# The interface between a nanobody and staphylococcal ComK

The surface of the Staphylococcus competence protein ComK covered by this nanobody comprised a set of strands bearing lysines and tyrosines, their adjoining loops, and one face of a helix rich in aromatic residues. All structures and binding outcomes described here were computed, and none was measured.

ComK target: MKVFLESRHLSLTLQTKQAKHLLKIRKLVPIFINSDITLFPIKPQRSPIQYYINAIPITGLKSKGTQTIIYFENATYITVNAPYLFIHKKWQESLTLSHHST

Starting nanobody: QVQLQESGGGLVQAGGSLRLSCVASGRNATMLNAVWFRQAPGKERKFVAAIYQGITRYAESVKGRFTISRDNAKNTVHLQMNSLKPEDTAVYYCHSDFAYDDEEYWGKGTQVTVSS

The two are predicted to dock like this:
Amino acid sequence: MKVFLESRHLSLTLQTKQAKHLLKIRKLVPIFINSDITLFPIKPQRSPIQYYINAIPITGLKSKGTQTIIYFENATYITVNAPYLFIHKKWQESLTLSHHST
Amino acid sequence: QVQLQESGGGLVQAGGSLRLSCVASGRNATMLNAVWFRQAPGKERKFVAAIYQGITRYAESVKGRFTISRDNAKNTVHLQMNSLKPEDTAVYYCHSDFAYDDEEYWGKGTQVTVSS
Repeated sequence: MKVFLESRHLSLTLQTKQAKHLLKIRKLVPIFINSDITLFPIKPQRSPIQYYINAIPITGLKSKGTQTIIYFENATYITVNAPYLFIHKKWQESLTLSHHST
Repeated sequence: QVQLQESGGGLVQAGGSLRLSCVASGRNATMLNAVWFRQAPGKERKFVAAIYQGITRYAESVKGRFTISRDNAKNTVHLQMNSLKPEDTAVYYCHSDFAYDDEEYWGKGTQVTVSS
């Protein structure tokens, strides 16, 4: 998964502060970009790299042992080294943020 | 193996309505999600709508006109299509990922034709 960041008129710091308040979380905070893109961070086990996943095109999740399969609207999927309940929570937080911000 | 069968397509006048159904059958046919795609002649297959655990998503071109719903008791997904336009003309495909099967399944499609 590629990390994608764009320059914006509004400060990402301010967006992050508002998202933390809305979602009642302190870390791994979703980032609203526009109506088609809301990114949530994951940090796979045994990786120093934090990845971002666009929550908006997600069409389903499946638990697979300690991993989660994430299905997308283009009929593709990825498998991430993160627990199902964590991914599901981040997906729901991202949808809440997207709805609030649009 | 799992089978997906679409139904409910047909010829309809612009402004009309159709209701598509997709029924999953076979061993381990418990759907996780359901996704509708459509493909017009000579075009790529495009996302229309999806539902997973009550969470719905729609392509911008169909928002407010189409409604996806799921009847878990009948292992069936519906696409209610209102205010149909000629540009909605396509073969509509049902796609699902399954709880107990790692294979990807597609229906054979149902034709929707919207005349002026």

Residues were numbered sequentially along each chain, without an antibody numbering scheme. Every mutation was made in the nanobody, and ComK residues are marked as the target's. A script built each mutant from the best design so far, called the baseline.

## CDR1 and CDR3 on the strands

The first mutant changed Leu32 to Val and Asn33 to Leu in CDR1. Leu32 had rested against target Lys62, while Asn33 touched target Thr59 and hydrogen-bonded to its backbone. The pair was predicted to be strongly affinity-lowering, and no reliable binding pose emerged. Leucine's side chain cannot form hydrogen bonds, a possible cause, although the shorter valine may have contributed.

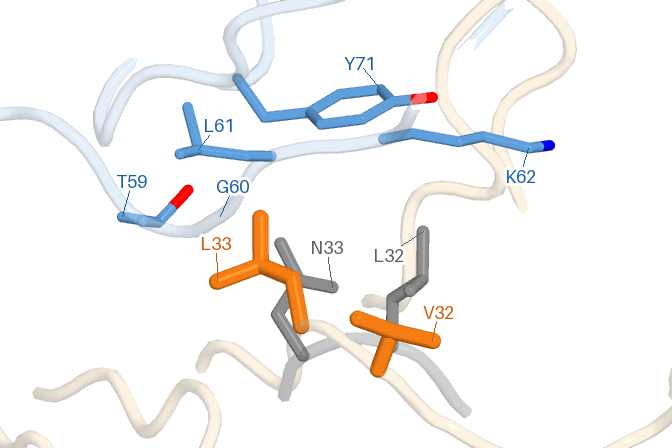
Leu32 to Val and Asn33 to Leu, overlaid on the earlier pose near target Thr59 and Lys62, with old side chains gray, new ones orange and target residues blue. These views use one predicted model apiece and draw its polar contacts as dashes; the text goes by what most predictions agree on, which may be fewer bonds.

In CDR3, His95 to Arg was combined with Phe98 to Glu. His95 had grazed target Ala75, and the backbone of Phe98 bonded to target Lys62. Predicted affinity fell sharply relative to the baseline. The complex could not be modelled with confidence, leaving it unclear which new charge was poorly accommodated.

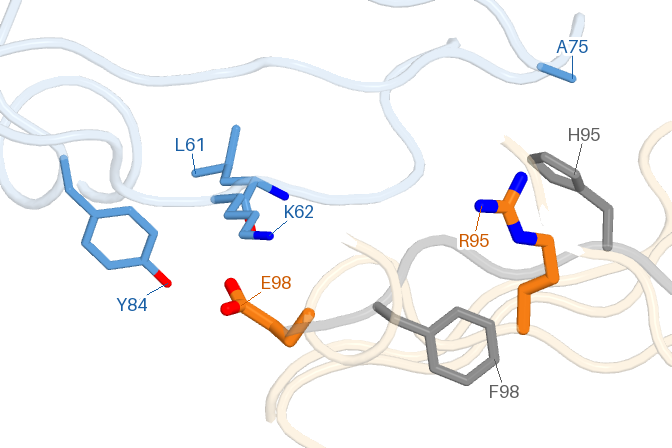
His95 to Arg and Phe98 to Glu, with target Lys62, Ala75 and Tyr84.

## CDR2 between strand and helix

Ala50 to Gly and Tyr52 to Met followed. Ala50 had contacted target Thr59. Tyr52 lay against target Gly60, Leu61 and Trp91, hydrogen-bonding to the target's Leu61 backbone and Tyr84. Next to the baseline, this mutant was predicted to bind far worse, with no dependable pose. Losing a polar ring that bridged strand and helix may have been costly, as may losing the alanine methyl group.

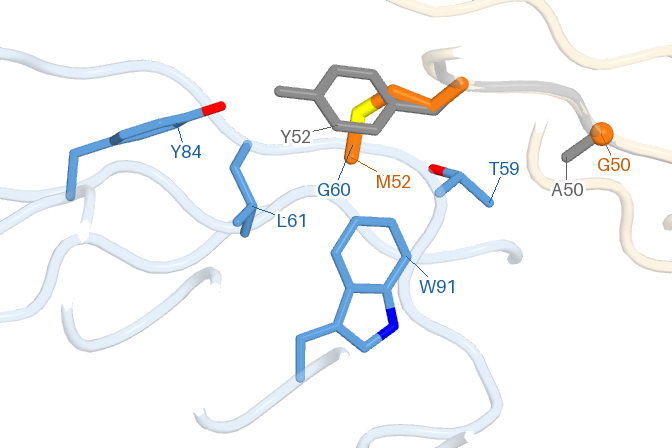
Ala50 to Gly and Tyr52 to Met, overlaid on the earlier pose beside target Thr59, Tyr84 and Trp91.

Asn33 to Leu was next paired with Gln53 to His, altering residues that had hydrogen-bonded to the target's Thr59 backbone and His88, respectively. So mutated, the nanobody was expected to bind much less strongly. Its placement was uncertain, and disruption of either polar contact could have been responsible.

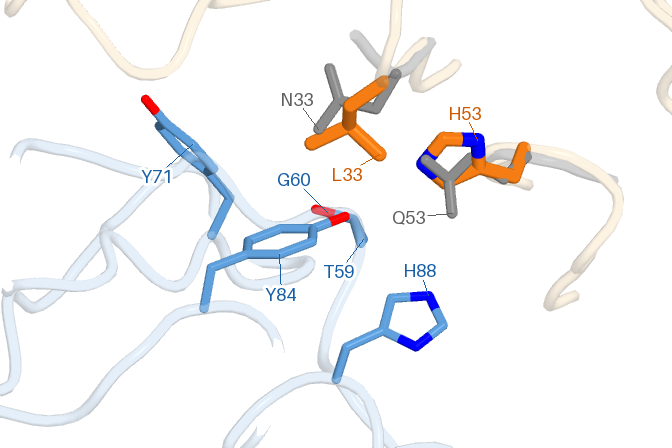
Asn33 to Leu and Gln53 to His, overlaid on the earlier pose near target Thr59 and His88.

Another mutant combined Tyr52 to His, at the bridge between strand and helix, with Ala99 to Glu, at a CDR3 position that only brushed target Lys62. It was predicted to bind more avidly than the baseline, and both mutations were carried forward. His52 nestled among target Gly60, Leu61, Tyr84 and Trp91, keeping the bond to Tyr84, while Asn33 switched its bond to the target's Leu61 backbone. Glu99 remained peripheral. The smaller ring may have let the loops resettle, or the acid may have favored the lysine-bearing surface.

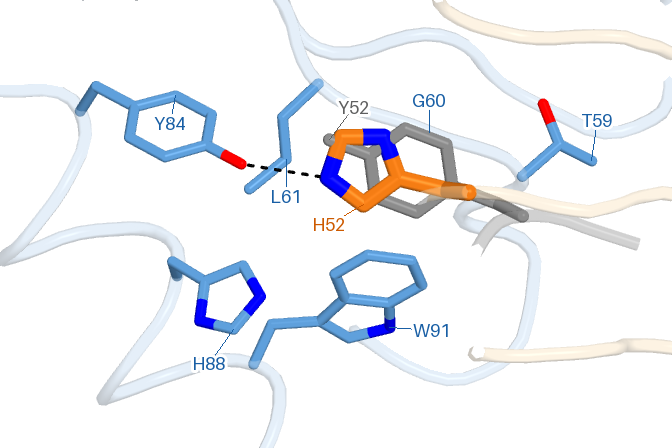
Tyr52 to His, with target Gly60, Leu61, Tyr84 and Trp91.

Asn33 to Leu was then combined with His52 to Tyr. Asn33 had been touching target Gly60 and bonding to the target's Leu61 backbone, and His52 bonding to target Tyr84. The combination was modelled as severely affinity-lowering and gave no credible pose. Since tyrosine had been accommodated in the starting design, suspicion fell on Leu33, which had accompanied a large predicted loss each time.

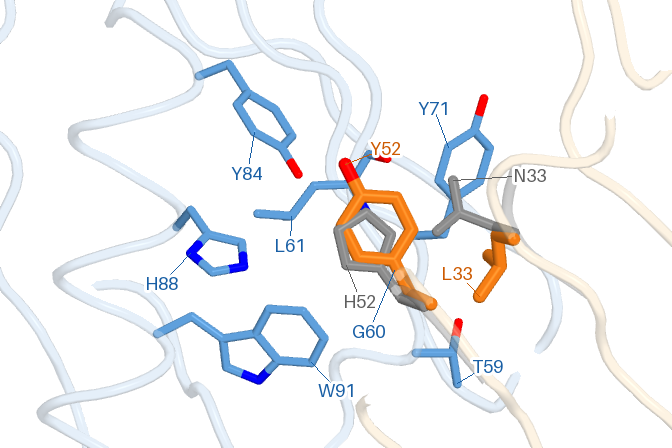
Asn33 to Leu and His52 to Tyr, overlaid on the earlier pose near target Gly60, Leu61 and Tyr84.

## Around target Lys62 and Tyr71

Leu32 to Lys and Glu99 to Ile altered neighbors of target Lys62, the leucine in close contact and the glutamate only marginally so. Computed affinity dropped steeply, and the nanobody found no convincing position. Adding a positive charge and removing a negative one beside a lysine plausibly made the pairing unfavorable.

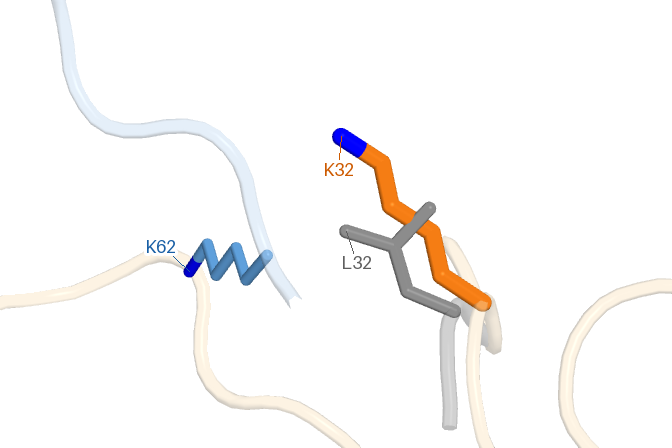
Leu32 to Lys, overlaid on the earlier pose beside target Lys62.

Phe98 to Met and Glu104 to Gln both lay in CDR3. Phe98 had bonded through its backbone to target Lys62, and Glu104 leaned on target Tyr71 and Tyr77. Compared with the baseline, the mutant was predicted to bind better, and it became the new baseline. Met98 kept the backbone bond and Gln104 stayed against target Tyr71, while Asn33 reached that tyrosine and Ile55 reached target His88. A neutral amide may have suited the aromatic patch better than an acid, though methionine's share was unknown.

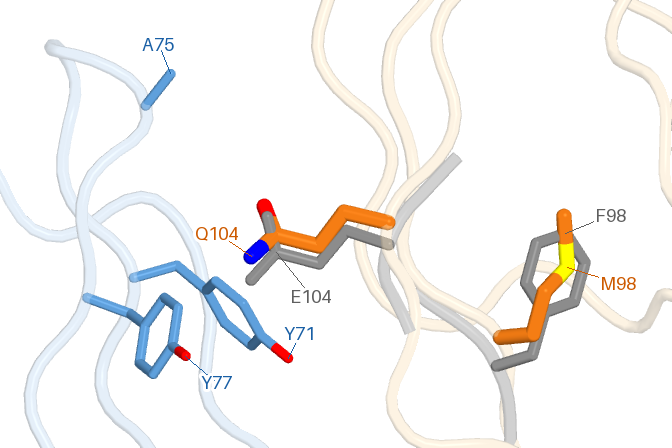
Phe98 to Met and Glu104 to Gln, with target Tyr71, Ala75 and Tyr77.

## The flanks of the loops

Leu32 to Ile came with Arg57 to Thr. Leu32 had contacted target Lys62, while Arg57, in CDR2, lay along target Ile56 and bonded to the backbone of target Ile56 and Ile58. With these mutations, the nanobody was expected to bind less strongly. Ile32 only skimmed target Leu61, and Thr57 scarcely reached target Ile58 and Glu73. Threonine was probably too short to replace arginine, and isoleucine's earlier branching may also have fitted poorly.

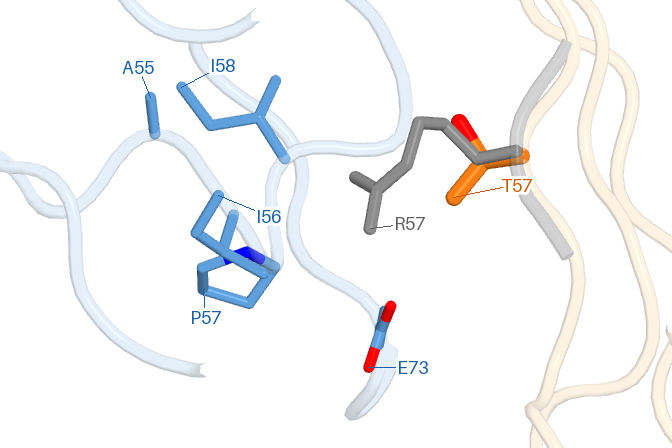
Arg57 to Thr, with target Ile56, Ile58 and Glu73.

Ala34 to Gly in CDR1 and Glu103 to Gly in CDR3 changed residues with no persistent target contact. This mutant was predicted to bind more avidly than the baseline, which it replaced. Neither glycine engaged ComK, but Leu32 gained contact with target Leu61 and Tyr71, and Asn33 returned its bond to the target's Thr59 backbone. The effect seemed indirect, perhaps arising from greater backbone freedom.

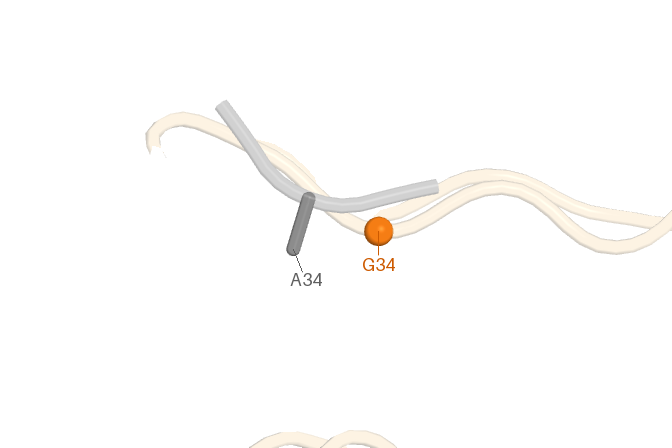
Ala34 to Gly, with no target residue near enough to be drawn.

## The lysine patch and the helix face

Asp97 to Gly and Asp102 to Tyr replaced CDR3 acids, the former touching target Tyr71 and the latter forming salt bridges with target Lys62 and Lys64. The mutations were predicted to be strongly affinity-lowering. Gly97 lost contact, whereas Tyr102 lay across both lysines and target Ile69. That added surface apparently could not make up for the lost charge pairing and Tyr71 contact.

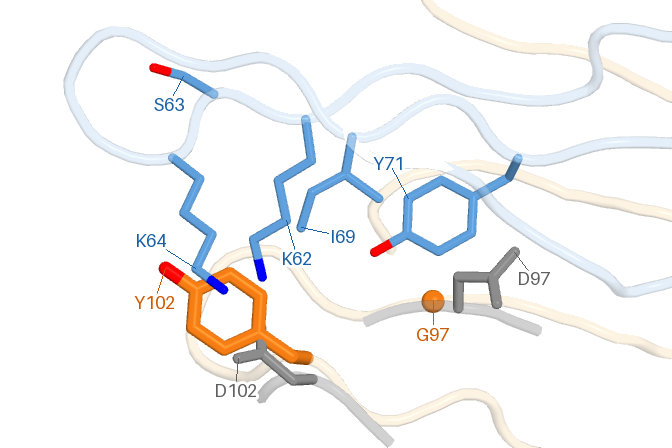
Asp97 to Gly and Asp102 to Tyr, with target Lys62, Lys64, Ile69 and Tyr71.

Leu32 to Met was tested with Ile55 to Val. Leu32 had fitted against target Leu61, Lys62 and Tyr71, and Ile55 against target Trp91 and Leu95 on the helix. Modelled affinity fell relative to the baseline. Met32 made no lasting contact, and Val55 retained only target Trp91, suggesting that shape and reach mattered as well as hydrophobicity.

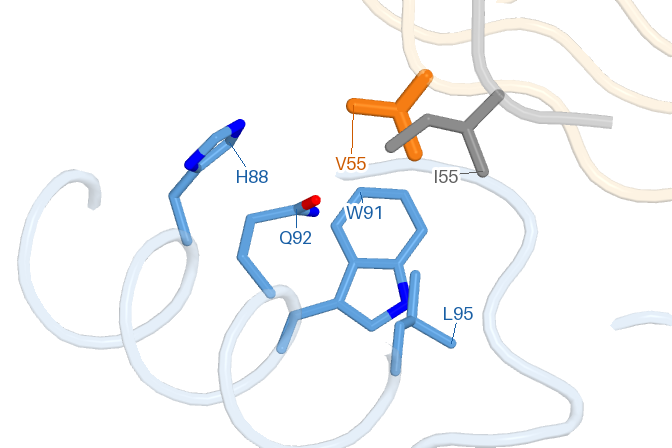
Ile55 to Val, with target His88, Trp91 and Leu95.

Glu99 to Thr and Asp102 to Ser altered the acid that grazed target Lys62 and the one paired with target Lys62 and Lys64. Next to the baseline, the mutant was computed to bind worse. Thr99 stayed marginal and Ser102 disengaged, again suggesting that the lysines favored a negative partner.

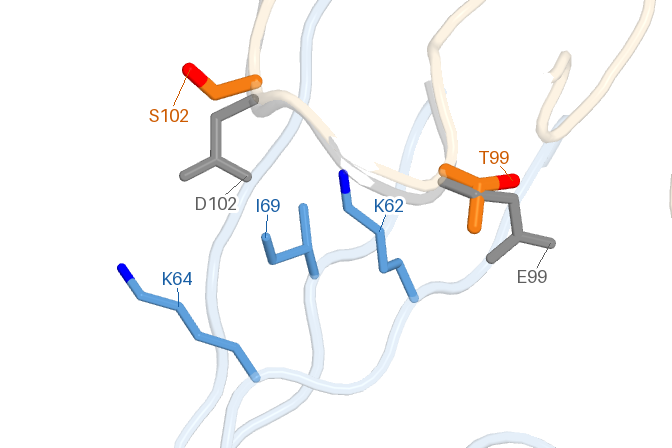
Glu99 to Thr and Asp102 to Ser, with target Lys62 and Lys64.

## The margins of the strands

Val35 to Ala in CDR1 accompanied Gln104 to Ser. Val35 had touched target Thr59, while Gln104, in this baseline, lay against target Tyr77 and bonded to the target's Ala75 backbone. Thus shortened, the side chains were expected to make the nanobody bind far less strongly. Ala35 lost contact and Ser104 merely brushed target Tyr71, so both probably lacked the necessary reach.

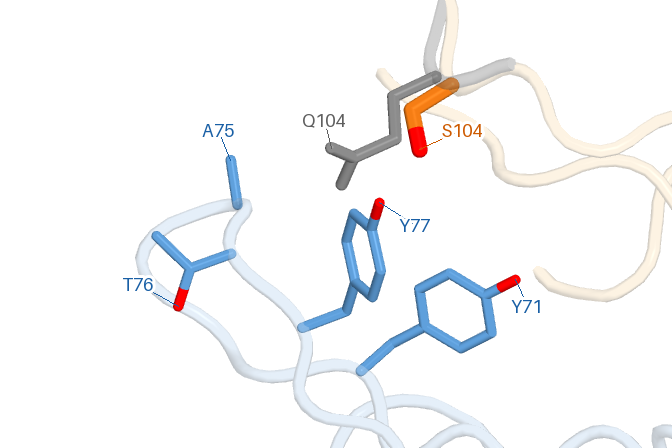
Gln104 to Ser, with target Tyr71, Ala75 and Tyr77.

Ile51 to Phe in CDR2 was joined by Asp101 to Arg in CDR3. Ile51 had made glancing contact with target Thr59, and the backbone of Asp101 bonded to target Lys62. The mutant was predicted to bind much less avidly than the baseline. Both contacts survived, so neither explained the loss, although Gln53 lost its bond to target His88 and Ile55 left target Leu95. The bulky ring may have displaced CDR2, or the lysines may have repelled the arginine.

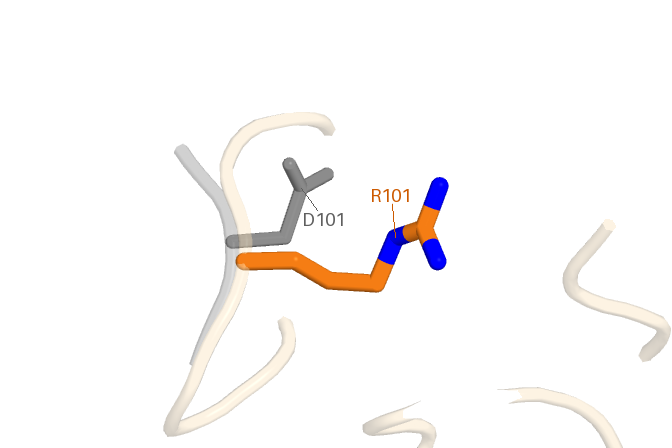
Asp101 to Arg, with no target residue within drawing distance.

Leu32 to Gly was paired with Arg57 to Leu. Leu32 had contacted target Leu61, Lys62 and Tyr71, while Arg57 touched and bonded to target Ile56 and formed a salt bridge with target Glu73. The pair was modelled as heavily affinity-lowering, and no trustworthy pose was obtained. Glycine offered no side chain and leucine no polar group, so either could have removed an anchor.

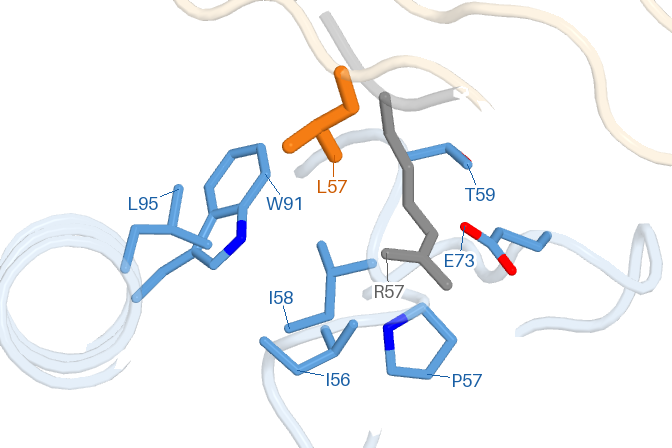
Leu57 in place of Arg57, with target Ile56, Glu73 and Trp91.

His52 to Tyr was also tested with Asp101 to Gly. His52 had touched target Thr59, Gly60 and Trp91 and bonded to the target's Leu61 backbone, and the backbone of Asp101 bonded to target Lys62. Predicted affinity stayed about level, and the baseline was retained. Tyr52 kept the Leu61 bond and added one to target Tyr84, while Gly101 preserved the backbone bond. Unless opposing effects cancelled, either ring served at 52 and the acid at 101 was dispensable.

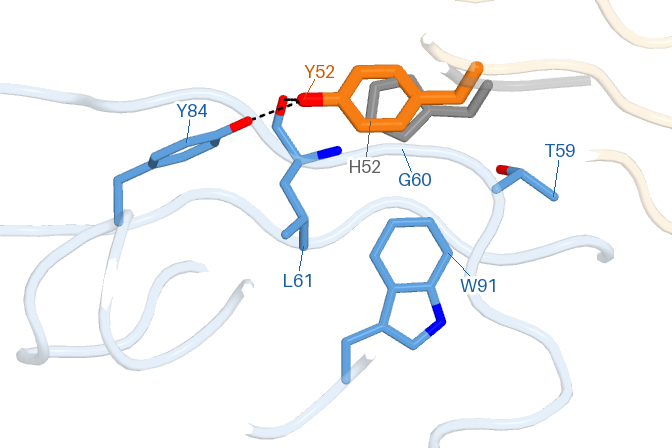
His52 to Tyr, with target Gly60, Leu61, Tyr84 and Trp91.

## What the ComK surface favored

The best design carried Ala34 to Gly, Tyr52 to His, Phe98 to Met, Ala99 to Glu, Glu103 to Gly and Glu104 to Gln. It was predicted to bind far better than the starting nanobody, with a confidently modelled interface.

Final nanobody: QVQLQESGGGLVQAGGSLRLSCVASGRNATMLNGVWFRQAPGKERKFVAAIHQGITRYAESVKGRFTISRDNAKNTVHLQMNSLKPEDTAVYYCHSDMEYDDGQYWGKGTQVTVSS

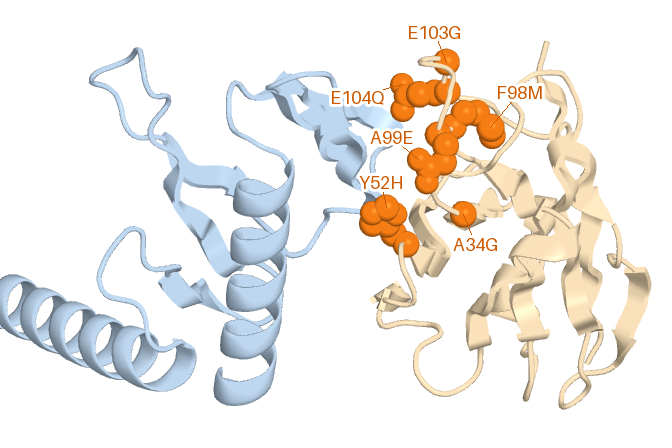
The final complex, with ComK pale blue, the nanobody pale orange and side chains that differ from the start as orange spheres.

Because mutations came in pairs, individual preferences remained inferences. Along the strands, the predictions favored leucine at nanobody position 32 against target Leu61, Lys62 and Tyr71, with a hydrogen-bonding asparagine at 33 and valine at 35 beside target Thr59. Toward the helix, they favored a polar ring at 52, glutamine at 53 for target Tyr84 and His88, and isoleucine at 55 for target Trp91 and Leu95. Arg57 supplied reach and charge for target Ile56 and Glu73.

In CDR3, the predictions favored an acid at 102 for target Lys62 and Lys64 and a long, neutral amide at 104 for target Ala75 and Tyr77. Positions 98 and 101 bonded through their backbones, although not every side chain there was part of a favorable mutant, and glycines at 34 and 103 seemed to act indirectly. The predictions argued against replacing Leu32, putting leucine at 33, shortening side chains that reached the target, removing the charge at 57 or 102, and adding positive charge near the target's lysines.